Substitutions in a minibinder against a Solanum Gag-pol polyprotein

The target was a sequence from the Gag-pol polyprotein of Solanum: MVAPMNPNVGTVAVRVRDFTRMNPHKFYGSKIEEDPQEFIDEVYKILVIMGVTLVEKAELAAYQLKWVAQIWFNQWKEARPEEAGPIEWERFKSAFLIDFSL

The starting design was a 63-residue minibinder: SKTHREEFRKVDKFINKLEDNKDFSKKELKEIEKELKKLIKSATNPIAKKIFKELLEEAKSLQ

Modelled complex:
């Protein structure tokens, strides 16, 4: 097997598949037992291992948001100004922890 | 904050209420709308407030 010449070449679906296979926790946003910081820490660790970009880190982390947290992400994304640029890890992390940390 | 976290718990409550039951009485719908209006007025998190507004419109559409 020949290794890819450019390891960043791939589809969103391939990255989602690889990320999902590492079995990261999901975050629902309404459950008492959920710890937002633990979610962020676990997901970041996996994303670093995968070697994806800061924008891809935010996209993949958002994939693990379900129900209320998924709705929260869609609404937060829509509320951003047009000139804000792409969502990258630090902006996602900051907004998420602001809204879900105790 | 605890306040923001509790607002998202209430979002979950009303999402489940509106999705689980399609046969609301007029009285039930008026009560749901009243509660959502109160939450819209009191909510501190702008995203939670926006979601409550969308839920209110959904409740009105069930009439």
């Amino acid at each position: 097997m020949v290794a890819p010449m450019n390891p960043n070449v791939g589809t969103v679906a391939v990255r989602v598949r690889d990320f999902t296979r590492m079995n990261p926790h999901k975050f629902y946003g309404s459950k008492i037992e959920e710890d937002p910081q633990e979610f962020i820490d676990e997901v970041y660790k996996i994303l670093v291992i995968m070697g994806v970009t800061l924008v891809e880190k935010a996209e993949l982390a958002a994939y693990q948001l379900k129900w209320v947290a998924q709705i929260w992400f869609n609404q937060w994304k829509e509320a951003r100004p047009e000139e804000a640029g792409p969502i990258e890890w630090e902006r996602f992390k900051s907004a998420f922890l602001i809204d879900f940390s105790l | 904050s605890k306040t923001h976290r509790e607002e998202f718990r209430k979002v979950d409550k009303f999402i489940n209420k509106l999705e689980d039951n399609k046969d609301f009485s007029k009285k039930e719908l008026k009560e749901i709308e009243k509660e959502l209006k109160k939450l819209i007025k009191s909510a501190t998190n702008p995203i939670a407030k926006k979601i409550f507004k969308e839920l209110l419109e959904e409740a009105k559409s069930l009439q």

All structures and binding outcomes described here came from computation, and none was measured.

The Val11 to Ile variant was predicted to gain affinity for the target. Both side chains, in the binder's first helix, packed against target Val68, and the extra carbon of isoleucine may have filled that hydrophobic contact more completely. The gain came even though binder Arg9 slipped away from target Ser30, and binder Lys50 from target Gln75 and Glu78. Ile11 was carried forward.

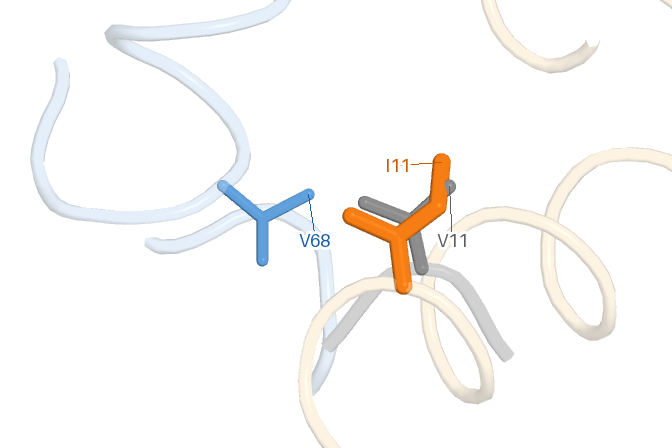
Val11 to Ile beside target Val68, with the old side chain gray, the new one orange and target residues blue, as in all the close-ups. Only one of the repeated predictions is pictured each time, with dashes for its possible hydrogen bonds; a bond that most other predictions lack is treated as absent in the text.

Once Phe8 to Gln was in the sequence, predicted affinity was far lower. The phenylalanine, also in the first helix, had nestled among target Val68, Trp72, Asp99 and Phe100, whereas the glutamine variant could not be placed reliably on the target. A polar amide was probably a poor replacement for a ring in this largely hydrophobic pocket. Phe8 was retained.

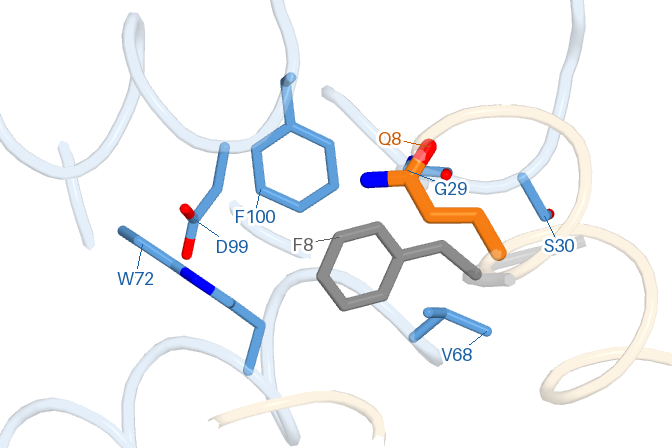
Phe8 to Gln, overlaid on the earlier pose, with target Val68, Trp72, Asp99 and Phe100.

Changing Asn16 to Glu weakened predicted binding. Either residue only grazed target Trp67 from the first helix, and binder Asp12 even gained a hydrogen bond to target Ser30, so the contacts did not explain the decline. The substitution was dropped.

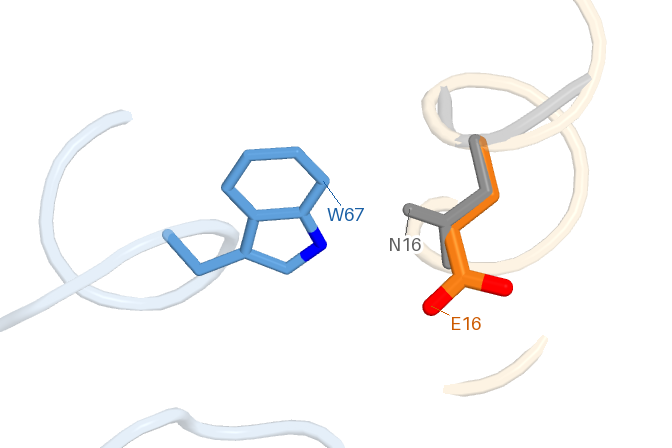
Asn16 to Glu near target Trp67.

Carrying Asp12 to His, the binder formed a modelled interaction much weaker than that of the running best. From the first helix, the aspartate had hydrogen-bonded to target Trp67 and rested against target Ser30 and Val68. With histidine, no dependable binding mode emerged. The bulkier ring likely could not reproduce the fit of a short carboxylate, and Asp12 stayed.

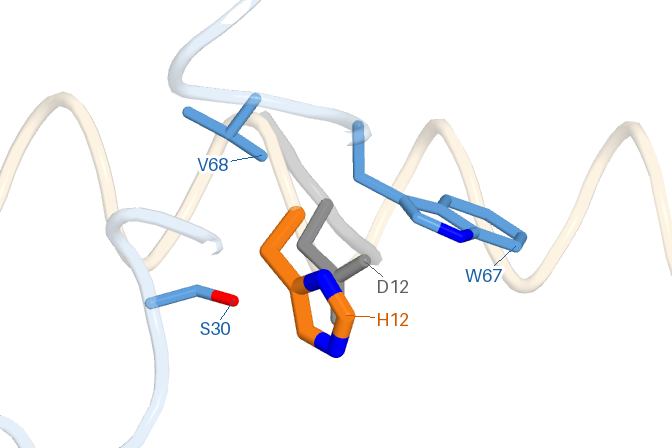
Asp12 to His with target Ser30, Trp67 and Val68.

Glu54 to Lys gave what was predicted to be a better binder than the running best. This third-helix position exchanged a hydrogen bond to target Gln75 for packing against the same residue. Reversing the charge may have suited the nearby target Glu78, although no salt bridge appeared at this stage. Lys54 was kept.

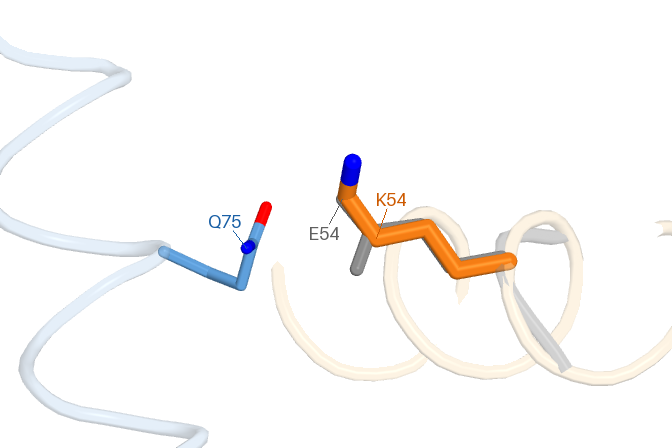
Glu54 to Lys beside target Gln75.

Introducing Arg9 to Ile and Asn16 to Met together produced tighter computed binding. In the first helix, Arg9 had lain against target Ser30, while Ile9 met Ile32, a hydrophobic partner in the same target loop. Met16, like the asparagine, only brushed target Trp67. Elsewhere, binder Ser1 gained a backbone hydrogen bond to target Ile98, and binder His4 and Arg5 packed against target Asp99 and Ile32, respectively. Neither substitution could be credited alone, and both entered the running best.

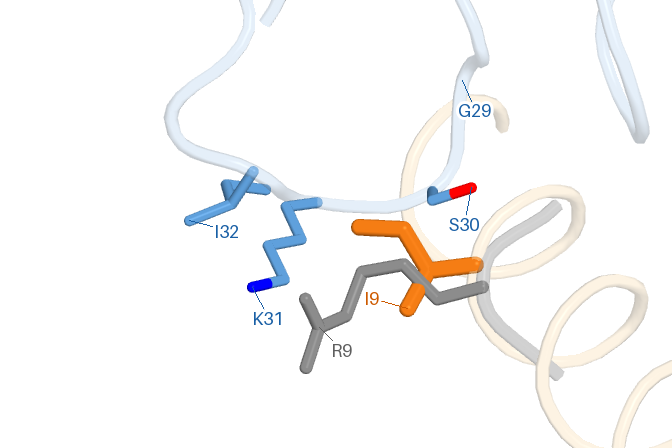
Arg9 to Ile beside the target loop from Gly29 to Ile32.

The Phe8 to Arg variant was expected to lose much of its affinity. The ring's packing against target Val68, Trp72, Asp99 and Phe100 gave way to a complex with no well-defined arrangement. Although arginine might in principle pair with that aspartate, this second failure of a polar side chain suggested that the pocket needed a hydrophobic occupant. Phe8 remained.

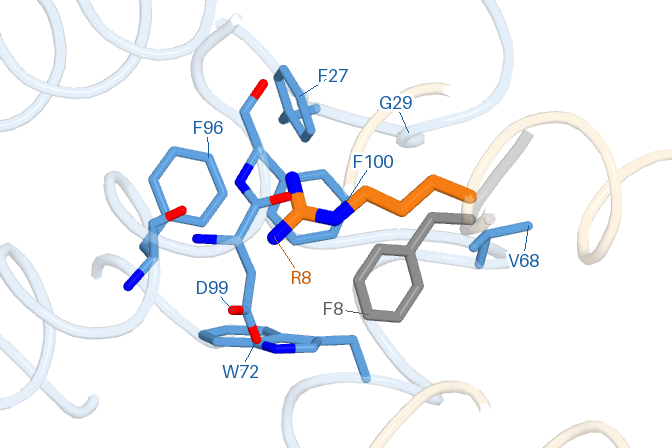
Phe8 to Arg, overlaid on the earlier pose, with target Phe27, Val68, Trp72, Phe96, Asp99 and Phe100.

With Met16 to Leu in place, predicted affinity was essentially unchanged. Leucine packed against target Trp67, which methionine had scarcely reached, but the closer contact brought no clear benefit. This peripheral position seemed to accept either hydrophobic side chain, and the running best kept Met16.

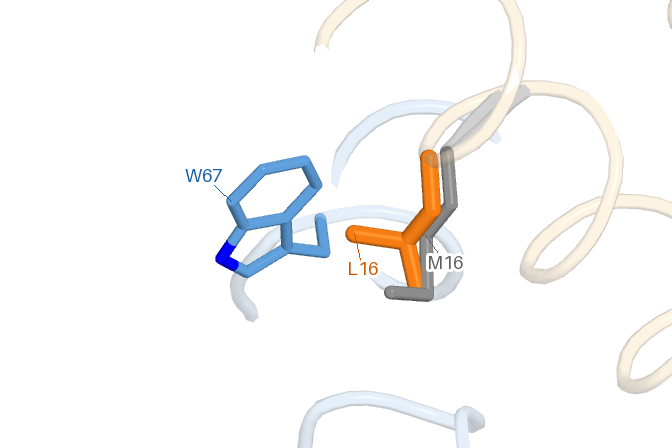
Met16 to Leu next to target Trp67.

Changing Asn45 to Arg sharply weakened predicted binding. The asparagine, in the loop before the binder's third helix, had formed a hydrogen bond with target Asp99. Arginine offered a complementary charge, yet the variant had no credible docked structure, perhaps because the side chain was too long for the space. The substitution was set aside.

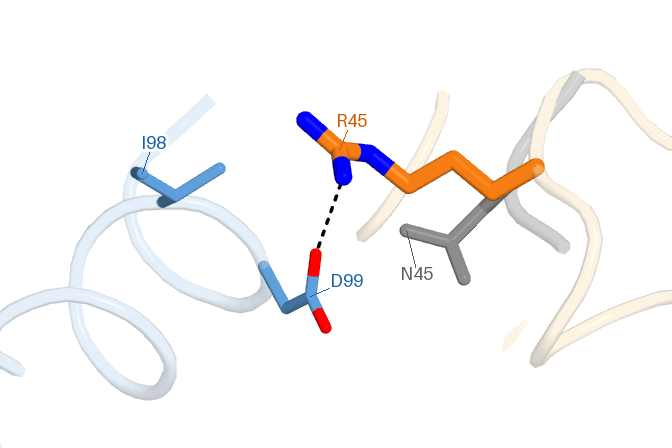
Asn45 to Arg with target Ile98 and Asp99.

Carrying Ile15 to Met, the binder formed a stronger modelled interaction than the running best did. Isoleucine had contacted only target Trp67, whereas methionine extended from the first helix to target Val68 and Ile71 as well. Its longer, unbranched chain probably adapted better to this hydrophobic surface. Met15 was adopted.

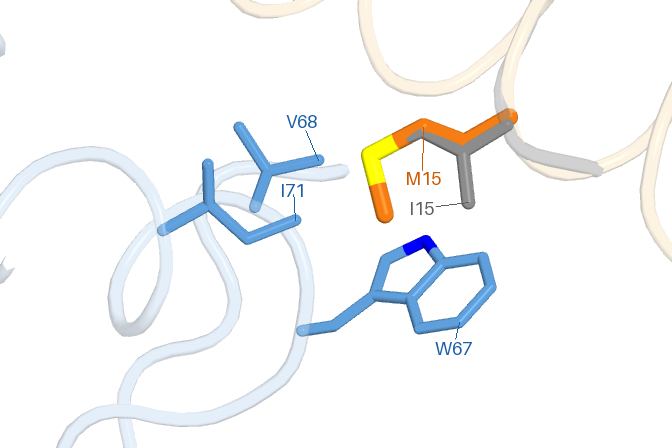
Ile15 to Met with target Trp67, Val68 and Ile71.

Ser1 to Asn gave a binder predicted to be on par with the running best. The N-terminal residue kept its hydrogen bonds to target Ile98 and Ser101, which ran from backbone to backbone and so did not require a serine hydroxyl. New hydrogen bonds from binder His4 and Arg5 to target Asp99 made no evident difference, and Ser1 was retained.

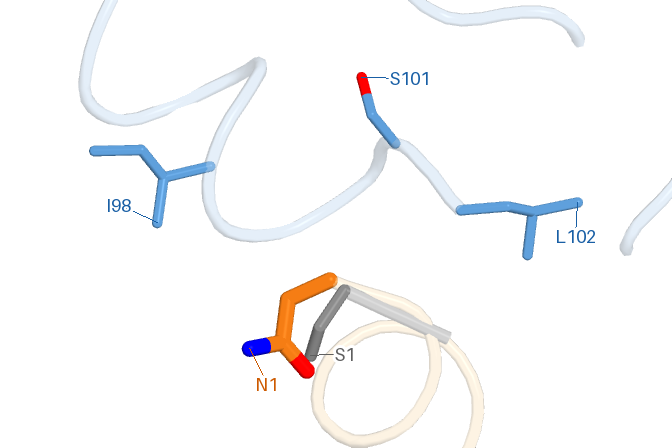
Ser1 to Asn with target Ile98, Ser101 and Leu102.

Introducing Met15 to Glu led to much looser computed binding. Of the methionine's three target partners, glutamate kept Ile71 and lost Trp67 and Val68. The hydrogen bond from binder Asp12 to target Trp67 also disappeared. A charge was probably costly on this hydrophobic patch, especially one helical turn from another carboxylate. Met15 stayed.

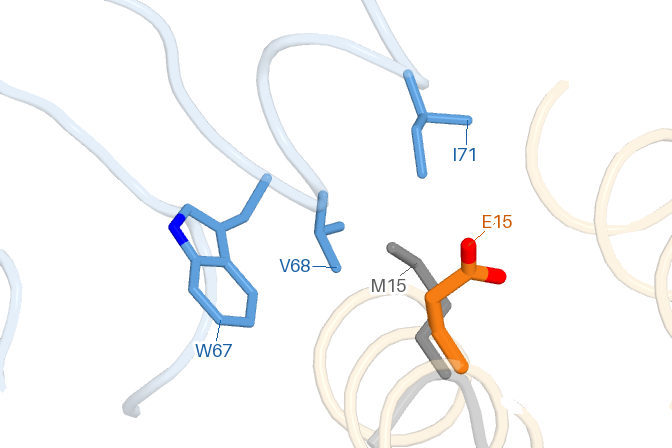
Met15 to Glu with target Trp67, Val68 and Ile71.

The variant combining His4 to Phe and Glu19 to Leu was predicted to lose considerable affinity. His4 had packed only against target Asp99, while Phe4 also reached target Val68, Trp72 and Phe100, the pocket used by binder Phe8. Farther along the first helix, Glu19 had lain against target Trp67, but Leu19 only skimmed target Ile71. Binder Met16 gained packing on target Trp67, while binder Ser1 lost both backbone hydrogen bonds and binder Arg5 left target Ile32. The helix may have shifted, but the responsible substitution could not be identified, and both were discarded.

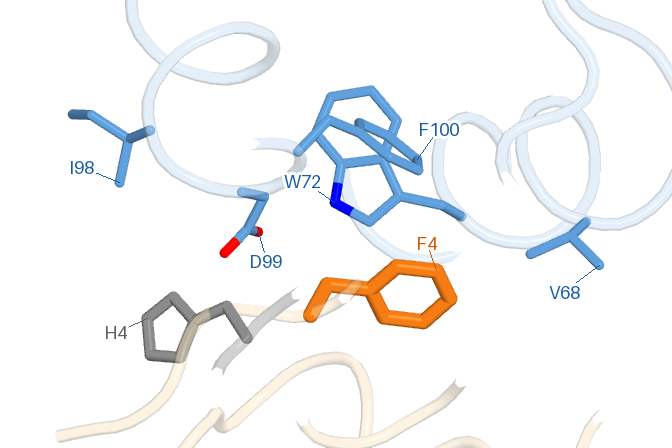
His4 to Phe with target Val68, Trp72, Asp99 and Phe100.

Once Ser1 to His was present, expected affinity was far lower. The backbone hydrogen bonds to target Ile98 and Ser101 vanished, and His1 made no lasting contact. Binder Arg5 lost target Ile32 and binder Asp12 lost its hydrogen bond to target Ser30, although binder Ile47 gained packing on target Gln75. The larger side chain may have prevented the terminus from lying against the target. Ser1 was kept.

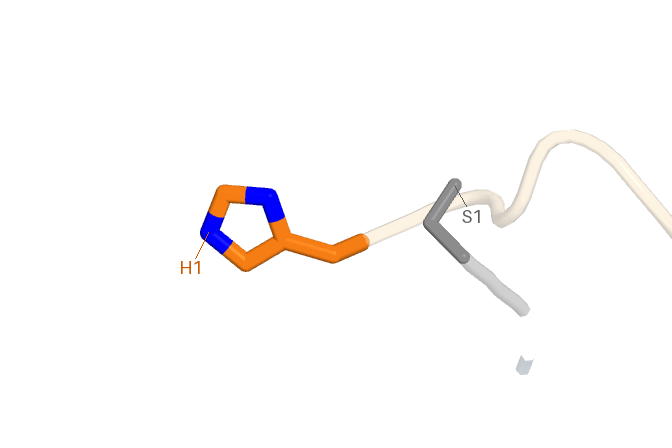
Ser1 to His, with the old binder overlaid on the new pose and no target residue near enough to draw.

Changing Asp12 to Lys greatly weakened predicted binding. In the running best, the aspartate hydrogen-bonded to both target Ser30 and Trp67 and packed against target Ser30 and Val68. The lysine variant could not be positioned with confidence. Together with the histidine result, this suggested a need for a compact hydrogen-bond acceptor, and Asp12 remained.

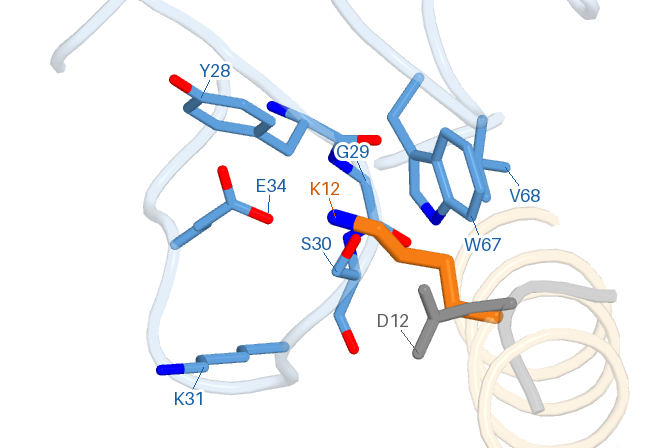
Asp12 to Lys, overlaid on the earlier pose, with target Ser30, Lys31, Glu34, Trp67 and Val68.

Carrying Asn45 to Glu, the binder formed a far weaker modelled interaction than the running best did. Glutamate replaced a hydrogen-bond donor to target Asp99 with a like charge, and no reliable complex was obtained. Repulsion was plausible, but since arginine had also failed, length or charge of either sign may have been the obstacle. The substitution was rejected.

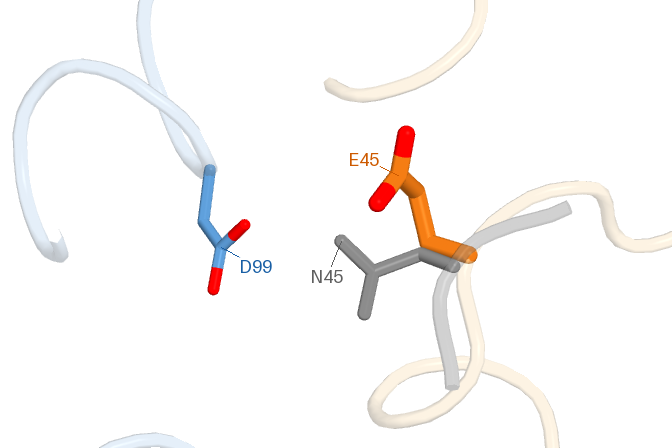
Asn45 to Glu beside target Asp99.

Ser1 to Glu gave what was predicted to be a much poorer binder than the running best. Like histidine, glutamate lost the backbone pairing with target Ile98 and Ser101 and found no stable partner, and binder Arg5 again left target Ile32. Since asparagine had been tolerated, the terminus appeared to need a small, neutral residue. Ser1 stayed.

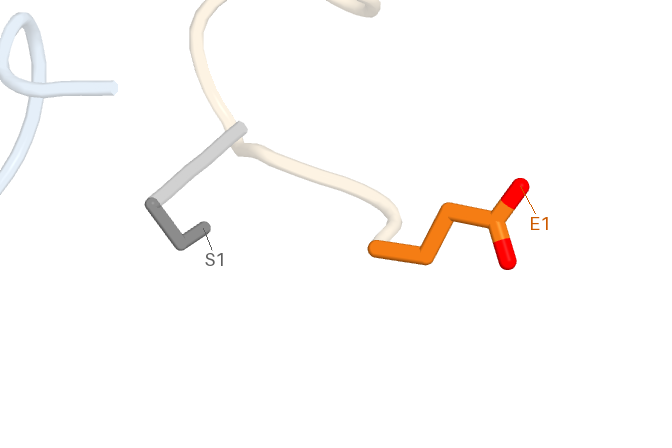
Ser1 to Glu, with the old binder overlaid on the new pose and no target residue near enough to draw.

Introducing Asn45 to Ser and Ile47 to Thr together produced tighter computed binding. Serine preserved the loop's hydrogen bond to target Asp99, consistent with a preference for a short, neutral donor. In the third helix, threonine kept the isoleucine's packing against target Trp72 and Trp76 and added target Gln75, a polar neighbor that its hydroxyl may have suited. Binder His4 and Arg5 gained hydrogen bonds to target Asp99, and binder Lys50 took over from Lys54 in packing against target Gln75. Both substitutions were kept, though their separate contributions were unresolved.

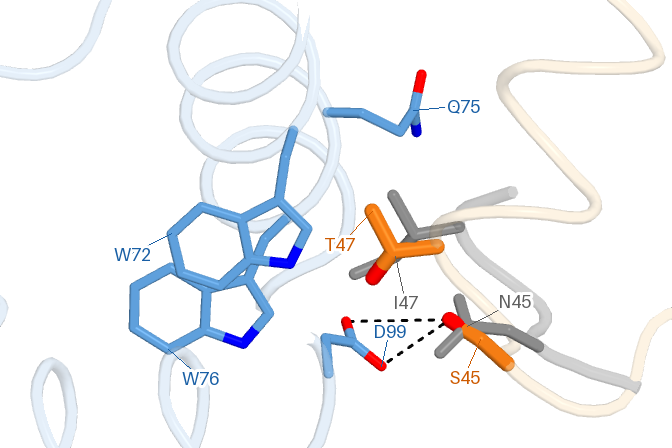
Asn45 to Ser and Ile47 to Thr with target Trp72, Gln75, Trp76 and Asp99.

That candidate was the best overall, with a confidently modelled interface and predicted binding far stronger than that of the starting design. It carried Ile9, Ile11, Met15, Met16, Ser45, Thr47 and Lys54.

Its sequence was: SKTHREEFIKIDKFMMKLEDNKDFSKKELKEIEKELKKLIKSATSPTAKKIFKKLLEEAKSLQ

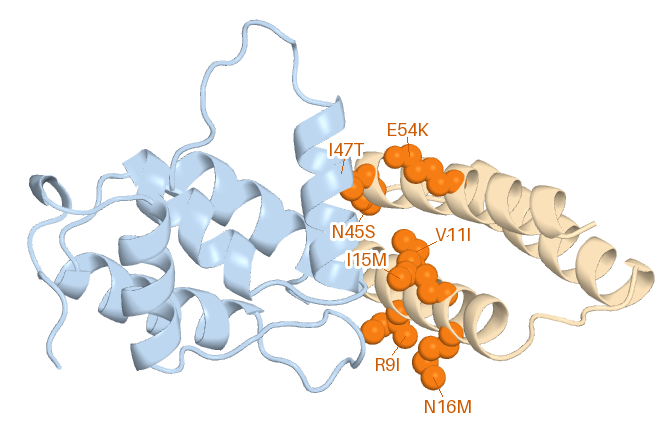
The whole final complex, with the target pale blue, the binder pale orange and side chains that differ from the start as orange spheres.

Overall, the predictions favored a hydrophobic face on the binder's first helix: Phe8 in the pocket formed by target Val68, Trp72 and Phe100, Ile11 against target Val68, and a flexible Met15 across target Trp67, Val68 and Ile71. Around this core they favored compact polar residues, namely Asp12 to bond with target Ser30 and Trp67, serine or asparagine at binder position 45 for target Asp99, and serine or asparagine at binder position 1 for backbone pairing with target Ile98 and Ser101. Binder Arg5, never varied, hydrogen-bonded to the target backbone at Lys31, Glu34, Asp99 and Phe100.

On the third helix, Thr47 and Ile51 together covered target Ile71, Trp72, Gln75 and Trp76. Lysine was preferred to glutamate at binder position 54, and in the final model it hydrogen-bonded to target Gln75 and formed a salt bridge with target Glu78. The predictions disfavored polar or charged residues at binder position 8, glutamate at 15 or 16, and longer or bulkier side chains at 1, 12 and 45, even where a new charge looked complementary to the target.